Reshaping an antibody against a bacterial glutaredoxin

The target is a bacterial glutaredoxin, a small thiol redox protein. The site spans the loop and helix around its cysteine pair, along with neighbouring loops and helices.

Target sequence: MKDYKLFVGTVCPFCKKVENFMEEENIELEVVNINENREAMEELIEKGGKRQVPCLYHDGEYLYESDDIITFLKENK

Starting antibody Fv: VH: QVQLQQSGPRLVRPSQTLSLTCAISGDSITRKYQAWSWIRQSPSRGLEWLGRTVYNSRWYNDYAVSVKSRITVNPDTSRNQFTLQLNSVTPEDTALYYCARSDYDSADYDIWGQGTLVTVSS VL: QSALTQPASVSGSPGQSITISCTGTSSIFGKNATVSWYQQHPDKAPKVLLYEVDERPSGVSSRFSGSKSGNTASLTISGLQAEDQADYHCSSISPELGFVFGGGTKLTVL

Computed backbone of the complex, before any changes:
Amino acid sequence: MKDYKLFVGTVCPFCKKVENFMEEENIELEVVNINENREAMEELIEKGGKRQVPCLYHDGEYLYESDDIITFLKENK
Amino acid sequence: QVQLQQSGPRLVRPSQTLSLTCAISGDSITRKYQAWSWIRQSPSRGLEWLGRTVYNSRWYNDYAVSVKSRITVNPDTSRNQFTLQLNSVTPEDTALYYCARSDYDSADYDIWGQGTLVTVSS
Amino acid sequence: QSALTQPASVSGSPGQSITISCTGTSSIFGKNATVSWYQQHPDKAPKVLLYEVDERPSGVSSRFSGSKSGNTASLTISGLQAEDQADYHCSSISPELGFVFGGGTKLTVL
């Protein structure tokens, strides 16, 4: 998979929705947990613009909202 | 001002179901990315998170492992409230029960209900 | 046993600074664990003082500050005042347990 990165949280049902979709479609990409990685949390705030998970980094962009992320991944397999 | 108002019985018999209600004013239970939780407090266990419900296009629930088999948290959009149901209670469930609001991805409970002391006793 | 360990009590005099510790395991308090602190007066619900280790909500005095080093988070109260006499709880997130709280610390102001 390209240099994509999925930001997630420890107790996050919306993140689980994206991860289940990735498992079903055999999509592998880097996953970072902002509750366990302060650097990732700071990147999300500073570059993504808000502390909200899940968030997909792709091609220089930060895409929020689990359903939009799923749609993007489906269209860019 | 956002306020959480609790109601429900204060005495419950062992093996019965504990049911509490938390009514929300000044905010909407369907506001995205807010978690609506139940937390209890006892001398032996301190503060203990029990479970929550969160709205984002649909309802998502998370429950503490210690009570997962017995707990249900139900939102009610028409009344702007949420309920706790805890089945098969024992005296160890005796506690001061709070409802609380937070952001869904952090433990920053910024609004709390007034608390309901529930005694589980024969 | 609570997943987060706090001292049962601490005390201080008006004007002093005090620190309350909260120690977790590596699985909870690894390099980047989330930490919150709550103040609870008798017969009142807890009030959030700090979240994300050191962030203060609007309306919380700058006398309350937080830090974390290794597996220990700390709440520091500077310029201690009589109204600071209360119970203080830390909290965090555990992948195995969900949201967790420390056992609480009773602060006495003498």
């Amino acid at each position: 998979m390209k240099d994509y990165k999925l930001f997630v949280g420890t107790v996050c049902p919306f993140c689980k929705k994206v991860e289940n979709f990735m498992e079903e479609e055999n999509i592998e990409l880097e996953v970072v947990n902002i509750n366990e990685n302060r650097e990732a949390m700071e990147e999300l705030i500073e570059k993504g613009g808000k502390r909200q998970v899940p968030c997909l980094y792709h091609d220089g962009e930060y895409l929020y909202e689990s359903d939009d992320i799923i749609t993007f991944l489906k269209e860019n397999k | 001002q956002v306020q959480l108002q609790q109601s429900g019985p204060r005495l419950v018999r062992p093996s019965q179901t504990l049911s509490l209600t938390c009514a929300i004013s000044g905010d909407s239970i369907t506001r995205k990315y807010q978690a609506w939780s139940w937390i209890r407090q006892s001398p032996s266990r301190g503060l203990e998170w029990l479970g929550r419900t969160v709205y984002n296009s649909r309802w998502y629930n998370d429950y503490a492992v210690s009570v997962k088999s017995r707990i249900t948290v139900n939102p009610d959009t028409s009344r702007n409230q949420f309920t706790l149901q805890l089945n098969s209670v024992t005296p160890e469930d005796t506690a001061l029960y709070y409802c609380a609001r937070s952001d869904y991805d952090s433990a920053d409970y910024d609004i709390w209900g007034q608390g309901t002391l529930v005694t589980v006793s024969s | 046993q609570s997943a987060l360990t706090q001292p049962a009590s601490v005390s201080g005099s008006p004007g002093q600074s005090i620190t309350i510790s909260c120690t977790g395991t590596s699985s909870i308090f690894g390099k980047n664990a989330t930490v919150s602190w709550y103040q609870q007066h008798p017969d009142k619900a807890p009030k959030v003082l700090l979240y994300e280790v050191d962030e203060r909500p609007s309306g919380v005095s700058s006398r309350f500050s937080g830090s974390k080093s290794g597996n220990t988070a700390s709440l520091t109260i500077s310029g201690l005042q009589a109204e600071d006499q209360a119970d203080y709880h830390c909290s965090s997130i555990s992948p195995e347990l969900g949201f967790v709280f420390g056992g609480g610390t009773k602060l006495t102001v003498l």

All structures and outcomes here are predictions, with no measurements behind them. Numbering is sequential along each chain. Antibody residues are marked heavy or light, and unmarked residues belong to the target.

At the start, the heavy chain covers P13, F14, Q52 and V53, while the light chain meets T10, V11, N35, R38 and M41. Both form salt bridges with R51. Each variant is built on and compared with the baseline, the best design so far, and its changes carry forward only if it is superior.

What happens with heavy Y60->M and light N32->D? The variant is inferior by the score. In the baseline, heavy Y60 in CDR-H2 rests against P13 and F14, and light N32 in CDR-L1 against N37 and R38. The variant cannot be placed reliably on the target, so its new contacts are unknown.

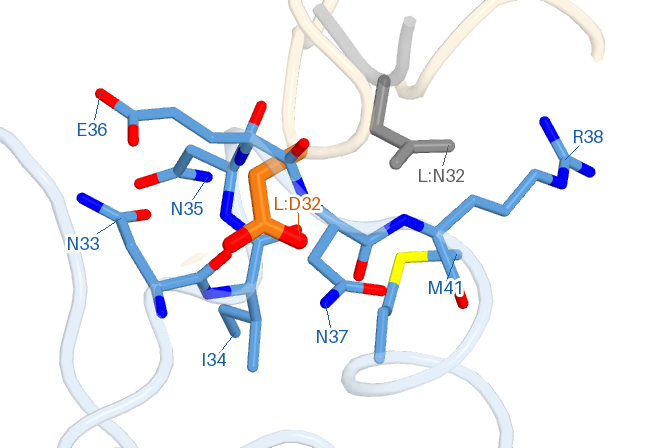
Light N32->D is overlaid on the earlier pose near N35, N37 and R38, with the old side chain gray, the new one orange and target residues blue. Dashes in these pictures mark polar contacts in a single prediction; the discussion ignores those that don't recur across predictions.

How do heavy D105->N and heavy A107->D fare? These CDR-H3 changes are predicted to strengthen binding greatly, and both enter the baseline. Heavy D105 forms a salt bridge with R51. The neutral asparagine instead packs against G9 and V53 and hydrogen bonds to N35 and the backbone of T10 and V11, while its own backbone bonds to R51. An amide can donate hydrogen bonds where a carboxylate cannot, which may explain the gain. Heavy position 107 makes no lasting contact before or after, though an indirect contribution is possible.

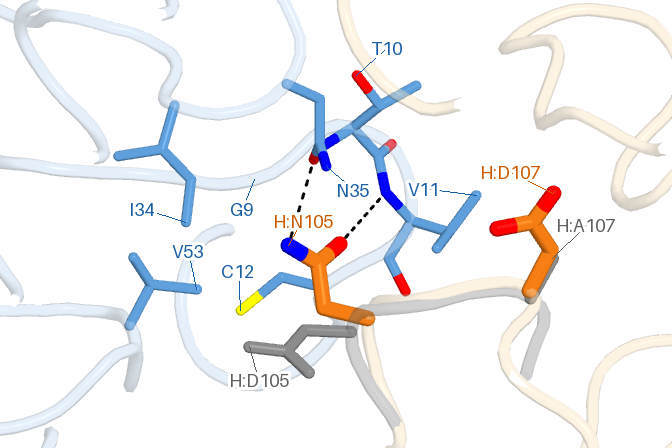
Heavy D105->N and heavy A107->D are shown with G9, T10, V11, N35 and V53.

What about heavy N56->I with light S94->Y? By the score, this pair is far inferior. Heavy N56 lies against F14, and light S94 in CDR-L3 only grazes T10. A branched hydrocarbon and a large ring may fit poorly in place of these small polar groups, but no dependable model shows it.

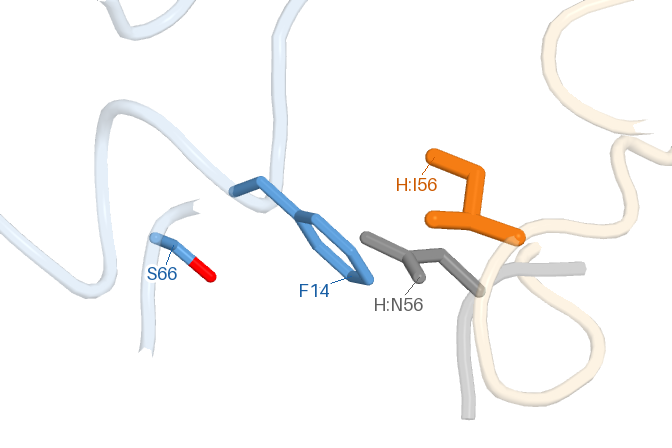
Heavy N56->I is shown with F14 and S66.

What follows from heavy Y33->K and light K31->R? Binding is predicted to weaken sharply. Heavy Y33 in CDR-H1 contacts F14 and Q52 and hydrogen bonds to E65, while light K31 leans on E36. Lysine could in principle pair with E65, but it lacks the flat ring. That is a plausible cost, although the new arrangement is uncertain.

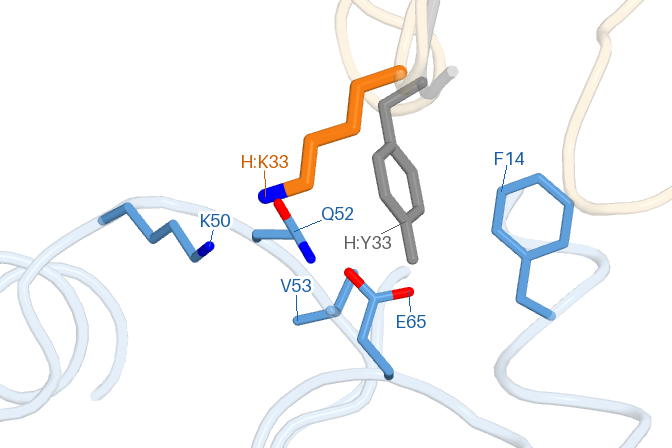
Heavy Y33->K is overlaid on the earlier pose near F14, Q52 and E65.

How does the design respond to heavy N56->E, light E52->K and light D54->G? It becomes far inferior by the score. In CDR-L2, light E52 forms a salt bridge with R51 and touches M41, and light D54 pairs with R38. The changes remove both acids, put a positive charge near the arginines and add a negative one beside F14. Charge mismatch is a likely cause, though no trustworthy pose emerges.

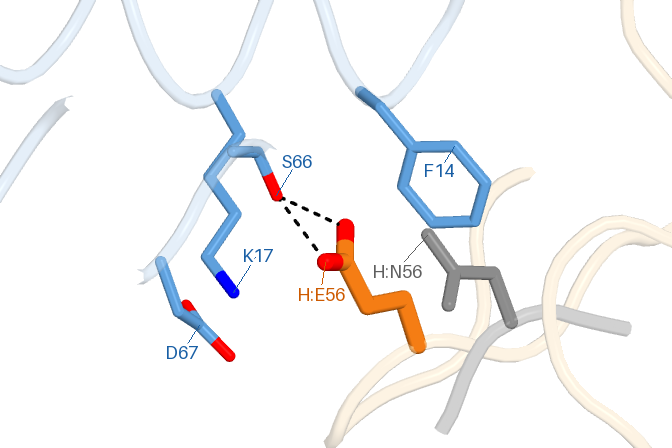
Heavy N56->E appears with F14, K17, S66 and D67.

What do heavy Y60->F and light D54->T do? They are predicted to weaken binding substantially. Phenylalanine keeps the packing against P13 and F14, while threonine replaces the salt bridge to R38 with a hydrogen bond. The lost charge pairing is the visible difference, but the missing tyrosine hydroxyl could also matter.

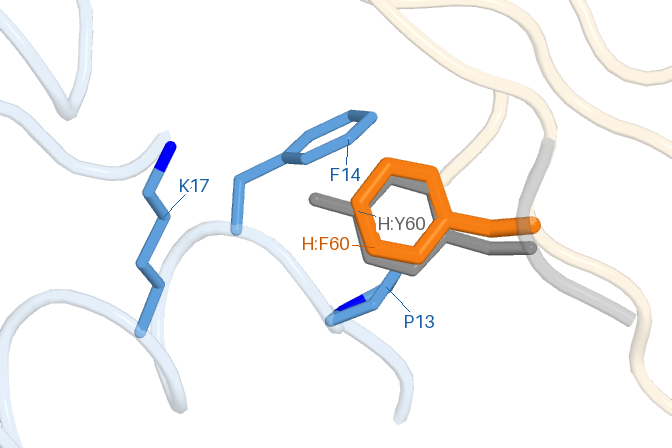
Heavy Y60->F is drawn with P13, F14 and K17.

Where do heavy N56->T, heavy S57->T and light I93->V lead? The result is far inferior by the score. Each position keeps its partners: heavy 56 packs against F14, heavy 57 brushes D67, and light 93 in CDR-L3 meets T10 and N35. Elsewhere, heavy R52 and heavy N105 lose their hydrogen bonds to the V11 backbone, and heavy N105 leaves G9. Small substitutions seem able to loosen the hold of other residues on this target loop.

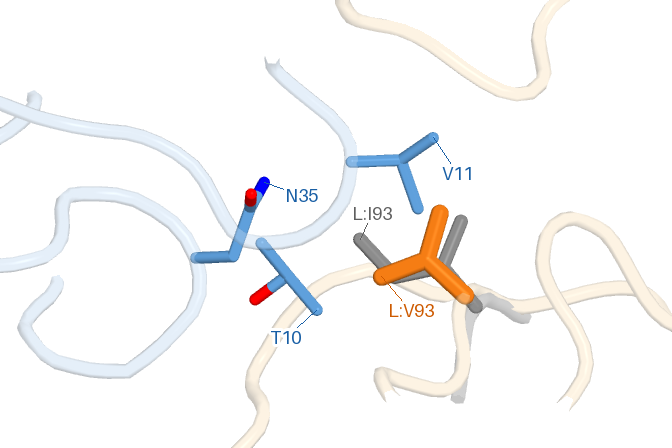
Light I93->V is shown with T10, V11 and N35.

What comes of heavy N105->S with light D54->Y? The pair is predicted to weaken binding. Serine still bonds to N35 and R51 but, perhaps because it is shorter, loses the bonds to the T10 and V11 backbone and the packing against G9 and V53. Tyrosine touches and hydrogen bonds to R38 without the salt bridge. A new contact between heavy D62 and V11 apparently does not compensate.

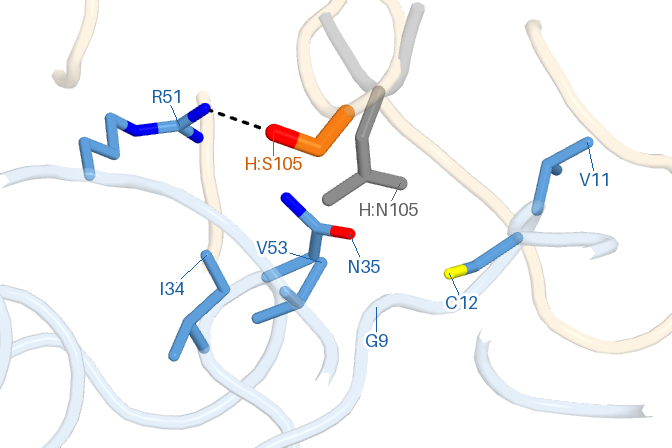
Heavy N105->S appears with G9, V11, N35, R51 and V53.

How do light K31->Y, light E52->D and light P95->D compare with the baseline? They are far inferior by the score. The original residues contact E36, the R38, M41 and R51 patch, and T10, respectively. A shorter acid may struggle to reach R51, and losing proline may loosen CDR-L3, but without a reliable structure both ideas are conjecture.

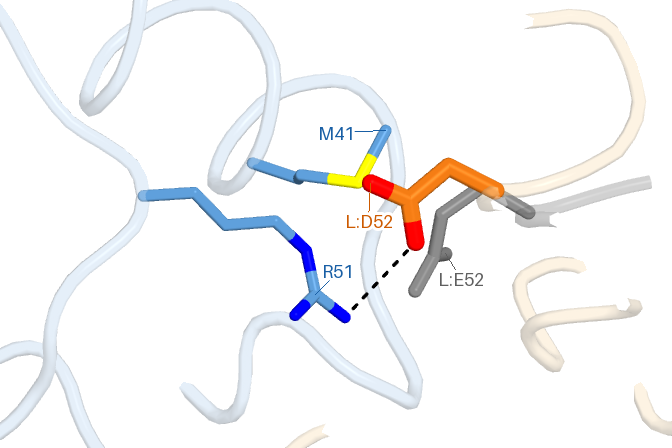
Light E52->D is drawn with M41 and R51.

What is the effect of heavy K32->N, heavy Y33->L and heavy N105->D? A large weakening of binding is predicted. Heavy K32 has no stable target partner, but the other changes remove the ring against F14 and Q52, the hydroxyl available to E65, and the amide that bonds to the T10 and V11 backbone. These losses probably matter, though the variant's placement is unresolved.

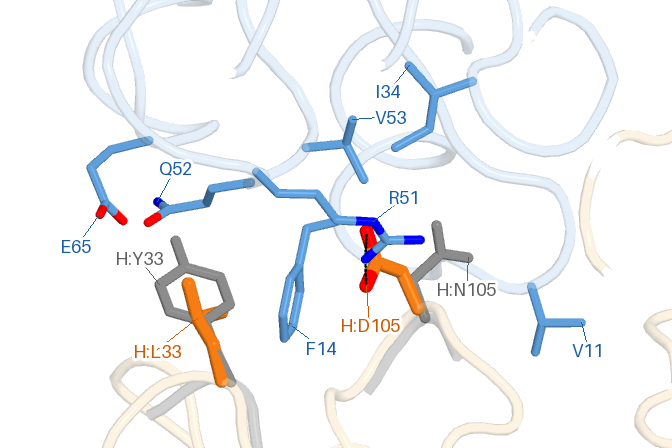
Heavy N105->D and heavy Y33->L are shown with V11, F14, R51, Q52 and E65.

What happens with light A33->E and light T34->S? This variant is superior by the score and becomes the baseline. Both CDR-L1 positions keep their hydrogen bonds to N35, backbone to backbone in the case of light 33. The added acid may suit the nearby R38 and R51, but the unchanged contacts do not explain the gain.

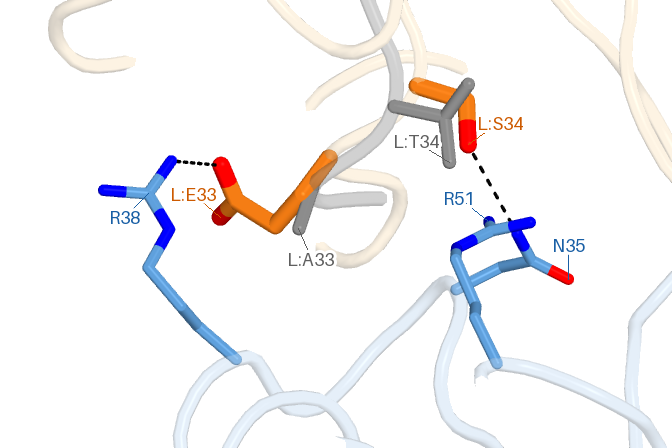
Light A33->E and light T34->S appear with N35, R38 and R51.

How about heavy Y104->H, light F29->G and light I93->V? Together they are predicted to weaken binding greatly. Heavy Y104 lies against C12, F14 and V53 and bonds to the V53 backbone, and light I93 now touches T10, V11 and N35. Light F29 has no persistent target contact but may support its own loop. The modelled complex is too uncertain to say which loss matters.

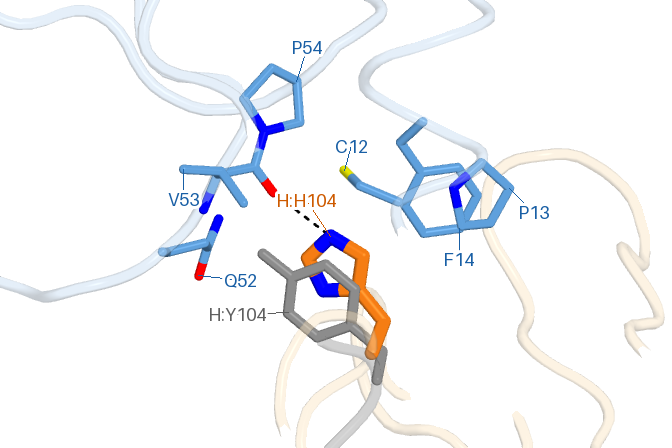
Heavy Y104->H is shown with C12, P13, F14 and V53.

What do light I93->A and light F99->L bring? The score rates the variant far inferior. Both original CDR-L3 side chains press against V11, and the isoleucine also reaches T10 and N35. Smaller replacements would plausibly leave gaps, although no firm pose is available to confirm this.

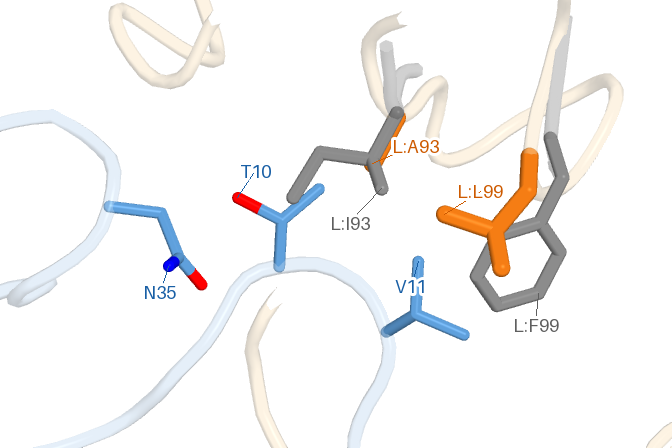
Light I93->A and light F99->L are drawn with T10, V11 and N35.

How does heavy S106->T fare alongside light I93->V? Binding is predicted to weaken markedly. Heavy S106 only skims V11, which light I93 also contacts. One change adds a methyl group near this loop and the other removes one, so the fit may be tight, but the new contacts cannot be established.

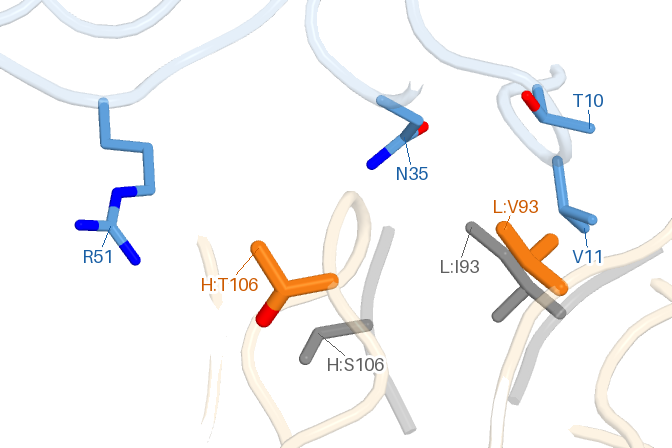
Light I93->V and heavy S106->T appear with T10, V11, N35 and R51.

What if light P57->A accompanies light I93->V? The variant is far inferior by the score. Light position 57 has no consistent target contact in either form. Valine keeps T10 and N35 but loses V11, while heavy N105 loses G9 and its bond to the V11 backbone, and heavy Y104 leaves C12. Gains elsewhere, including a salt bridge from heavy D103 to R51, seem insufficient. This points toward the valine, though removing proline could act indirectly.

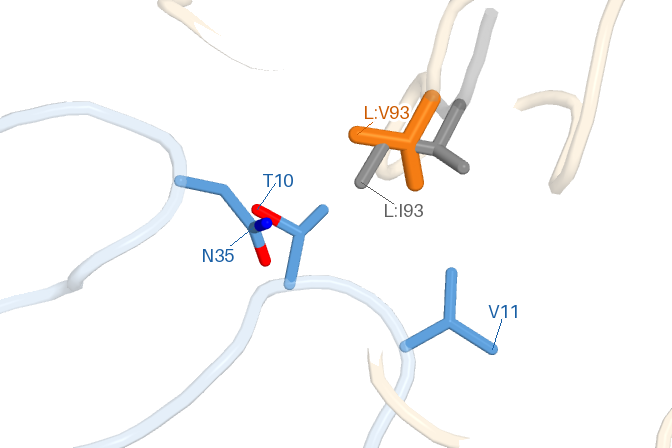
Light I93->V is drawn with T10, V11 and N35.

What results from heavy Y60->V, heavy Y104->H and light I28->D? They are predicted to strengthen binding, and all three join the baseline. Valine stays against P13 and F14 while giving up a hydrogen bond to K17. Histidine retains C12, F14 and the bond to the V53 backbone, and heavy N105 picks up the V53 packing that histidine loses. Light position 28 has no steady contact either way. Light E52 and light D54 gain a backbone hydrogen bond and a salt bridge to R38, respectively, while light S34 loses its bond to N35. The smaller side chains may let the interface settle differently, but no single change can take the credit.

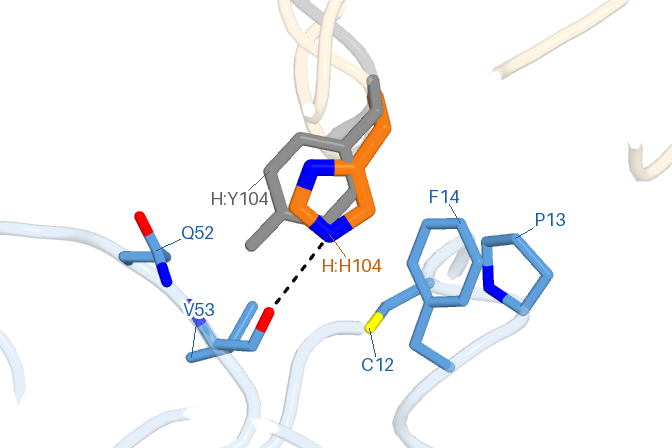
Heavy Y104->H appears with C12, F14, Q52 and V53.

Where do heavy R52->T and heavy V60->L leave the design? It is far inferior by the score. Leucine still covers P13 and F14, but threonine loses the arginine's hydrogen bond to the V11 backbone, and heavy H104 loses its bond to the V53 backbone. New salt bridges to E65 and K16 appear not to make up for those anchors.

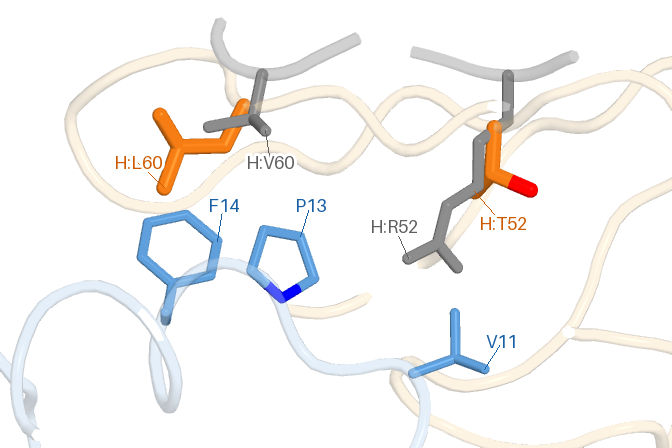
Heavy V60->L and heavy R52->T are shown with V11, P13 and F14.

What about heavy V60->Y with light I93->V? This pair is predicted to weaken binding considerably. Tyrosine occupies the same P13 and F14 patch, while the shortened light side chain again loses V11. Heavy H104 also leaves C12 and heavy N105 leaves G9, suggesting a looser fit along that loop.

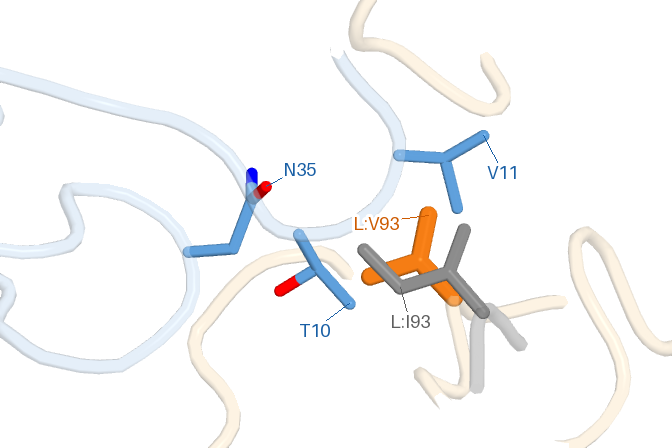
Light I93->V appears with T10, V11 and N35.

The best design overall carries heavy Y60->V, heavy Y104->H, heavy D105->N, heavy A107->D, light I28->D, light A33->E and light T34->S. It is far superior to the start by the score, and its interface is modelled with confidence.

Final antibody Fv: VH: QVQLQQSGPRLVRPSQTLSLTCAISGDSITRKYQAWSWIRQSPSRGLEWLGRTVYNSRWVNDYAVSVKSRITVNPDTSRNQFTLQLNSVTPEDTALYYCARSDHNSDDYDIWGQGTLVTVSS VL: QSALTQPASVSGSPGQSITISCTGTSSDFGKNESVSWYQQHPDKAPKVLLYEVDERPSGVSSRFSGSKSGNTASLTISGLQAEDQADYHCSSISPELGFVFGGGTKLTVL

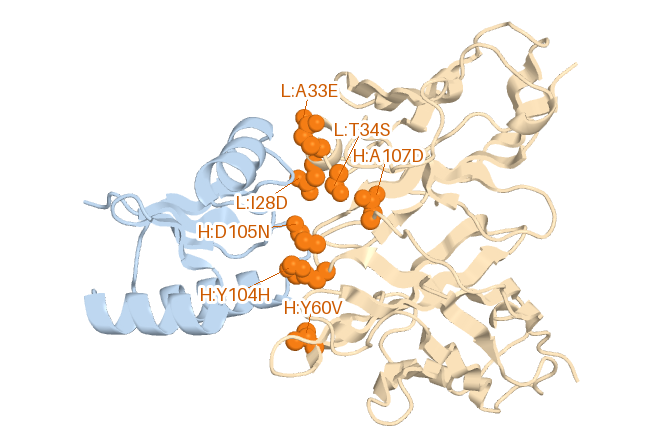
The whole final complex has the target in pale blue and the antibody in pale orange, with side chains that differ from the start as orange spheres.

So what does this target want from a binder? Every variant combines changes, so preferences at single positions are inferences. The predictions favor a close hold on the G9 to C12 loop, with an amide at heavy 105 and a long hydrogen bond donor at heavy 52 reaching its backbone. Light I93, light P95 and light F99 supply nonpolar cover for T10 and V11.

Around F14, the predictions favor tyrosine at heavy 33, which also bonds to E65, and a polar ring at heavy 104 that can bond to the V53 backbone. Heavy 60 offers nonpolar surface to P13 and F14, for which valine is enough. Facing R38 and R51, acids are favored at light 52 and light 54, and also at light 33, which forms a salt bridge with R38 in the final model.

The predictions argue against removing those acids, replacing the ring at heavy 33, or trading bonds to the target backbone for salt bridges. They also argue against trimming light I93, since every variant that shortens it is far inferior by the score.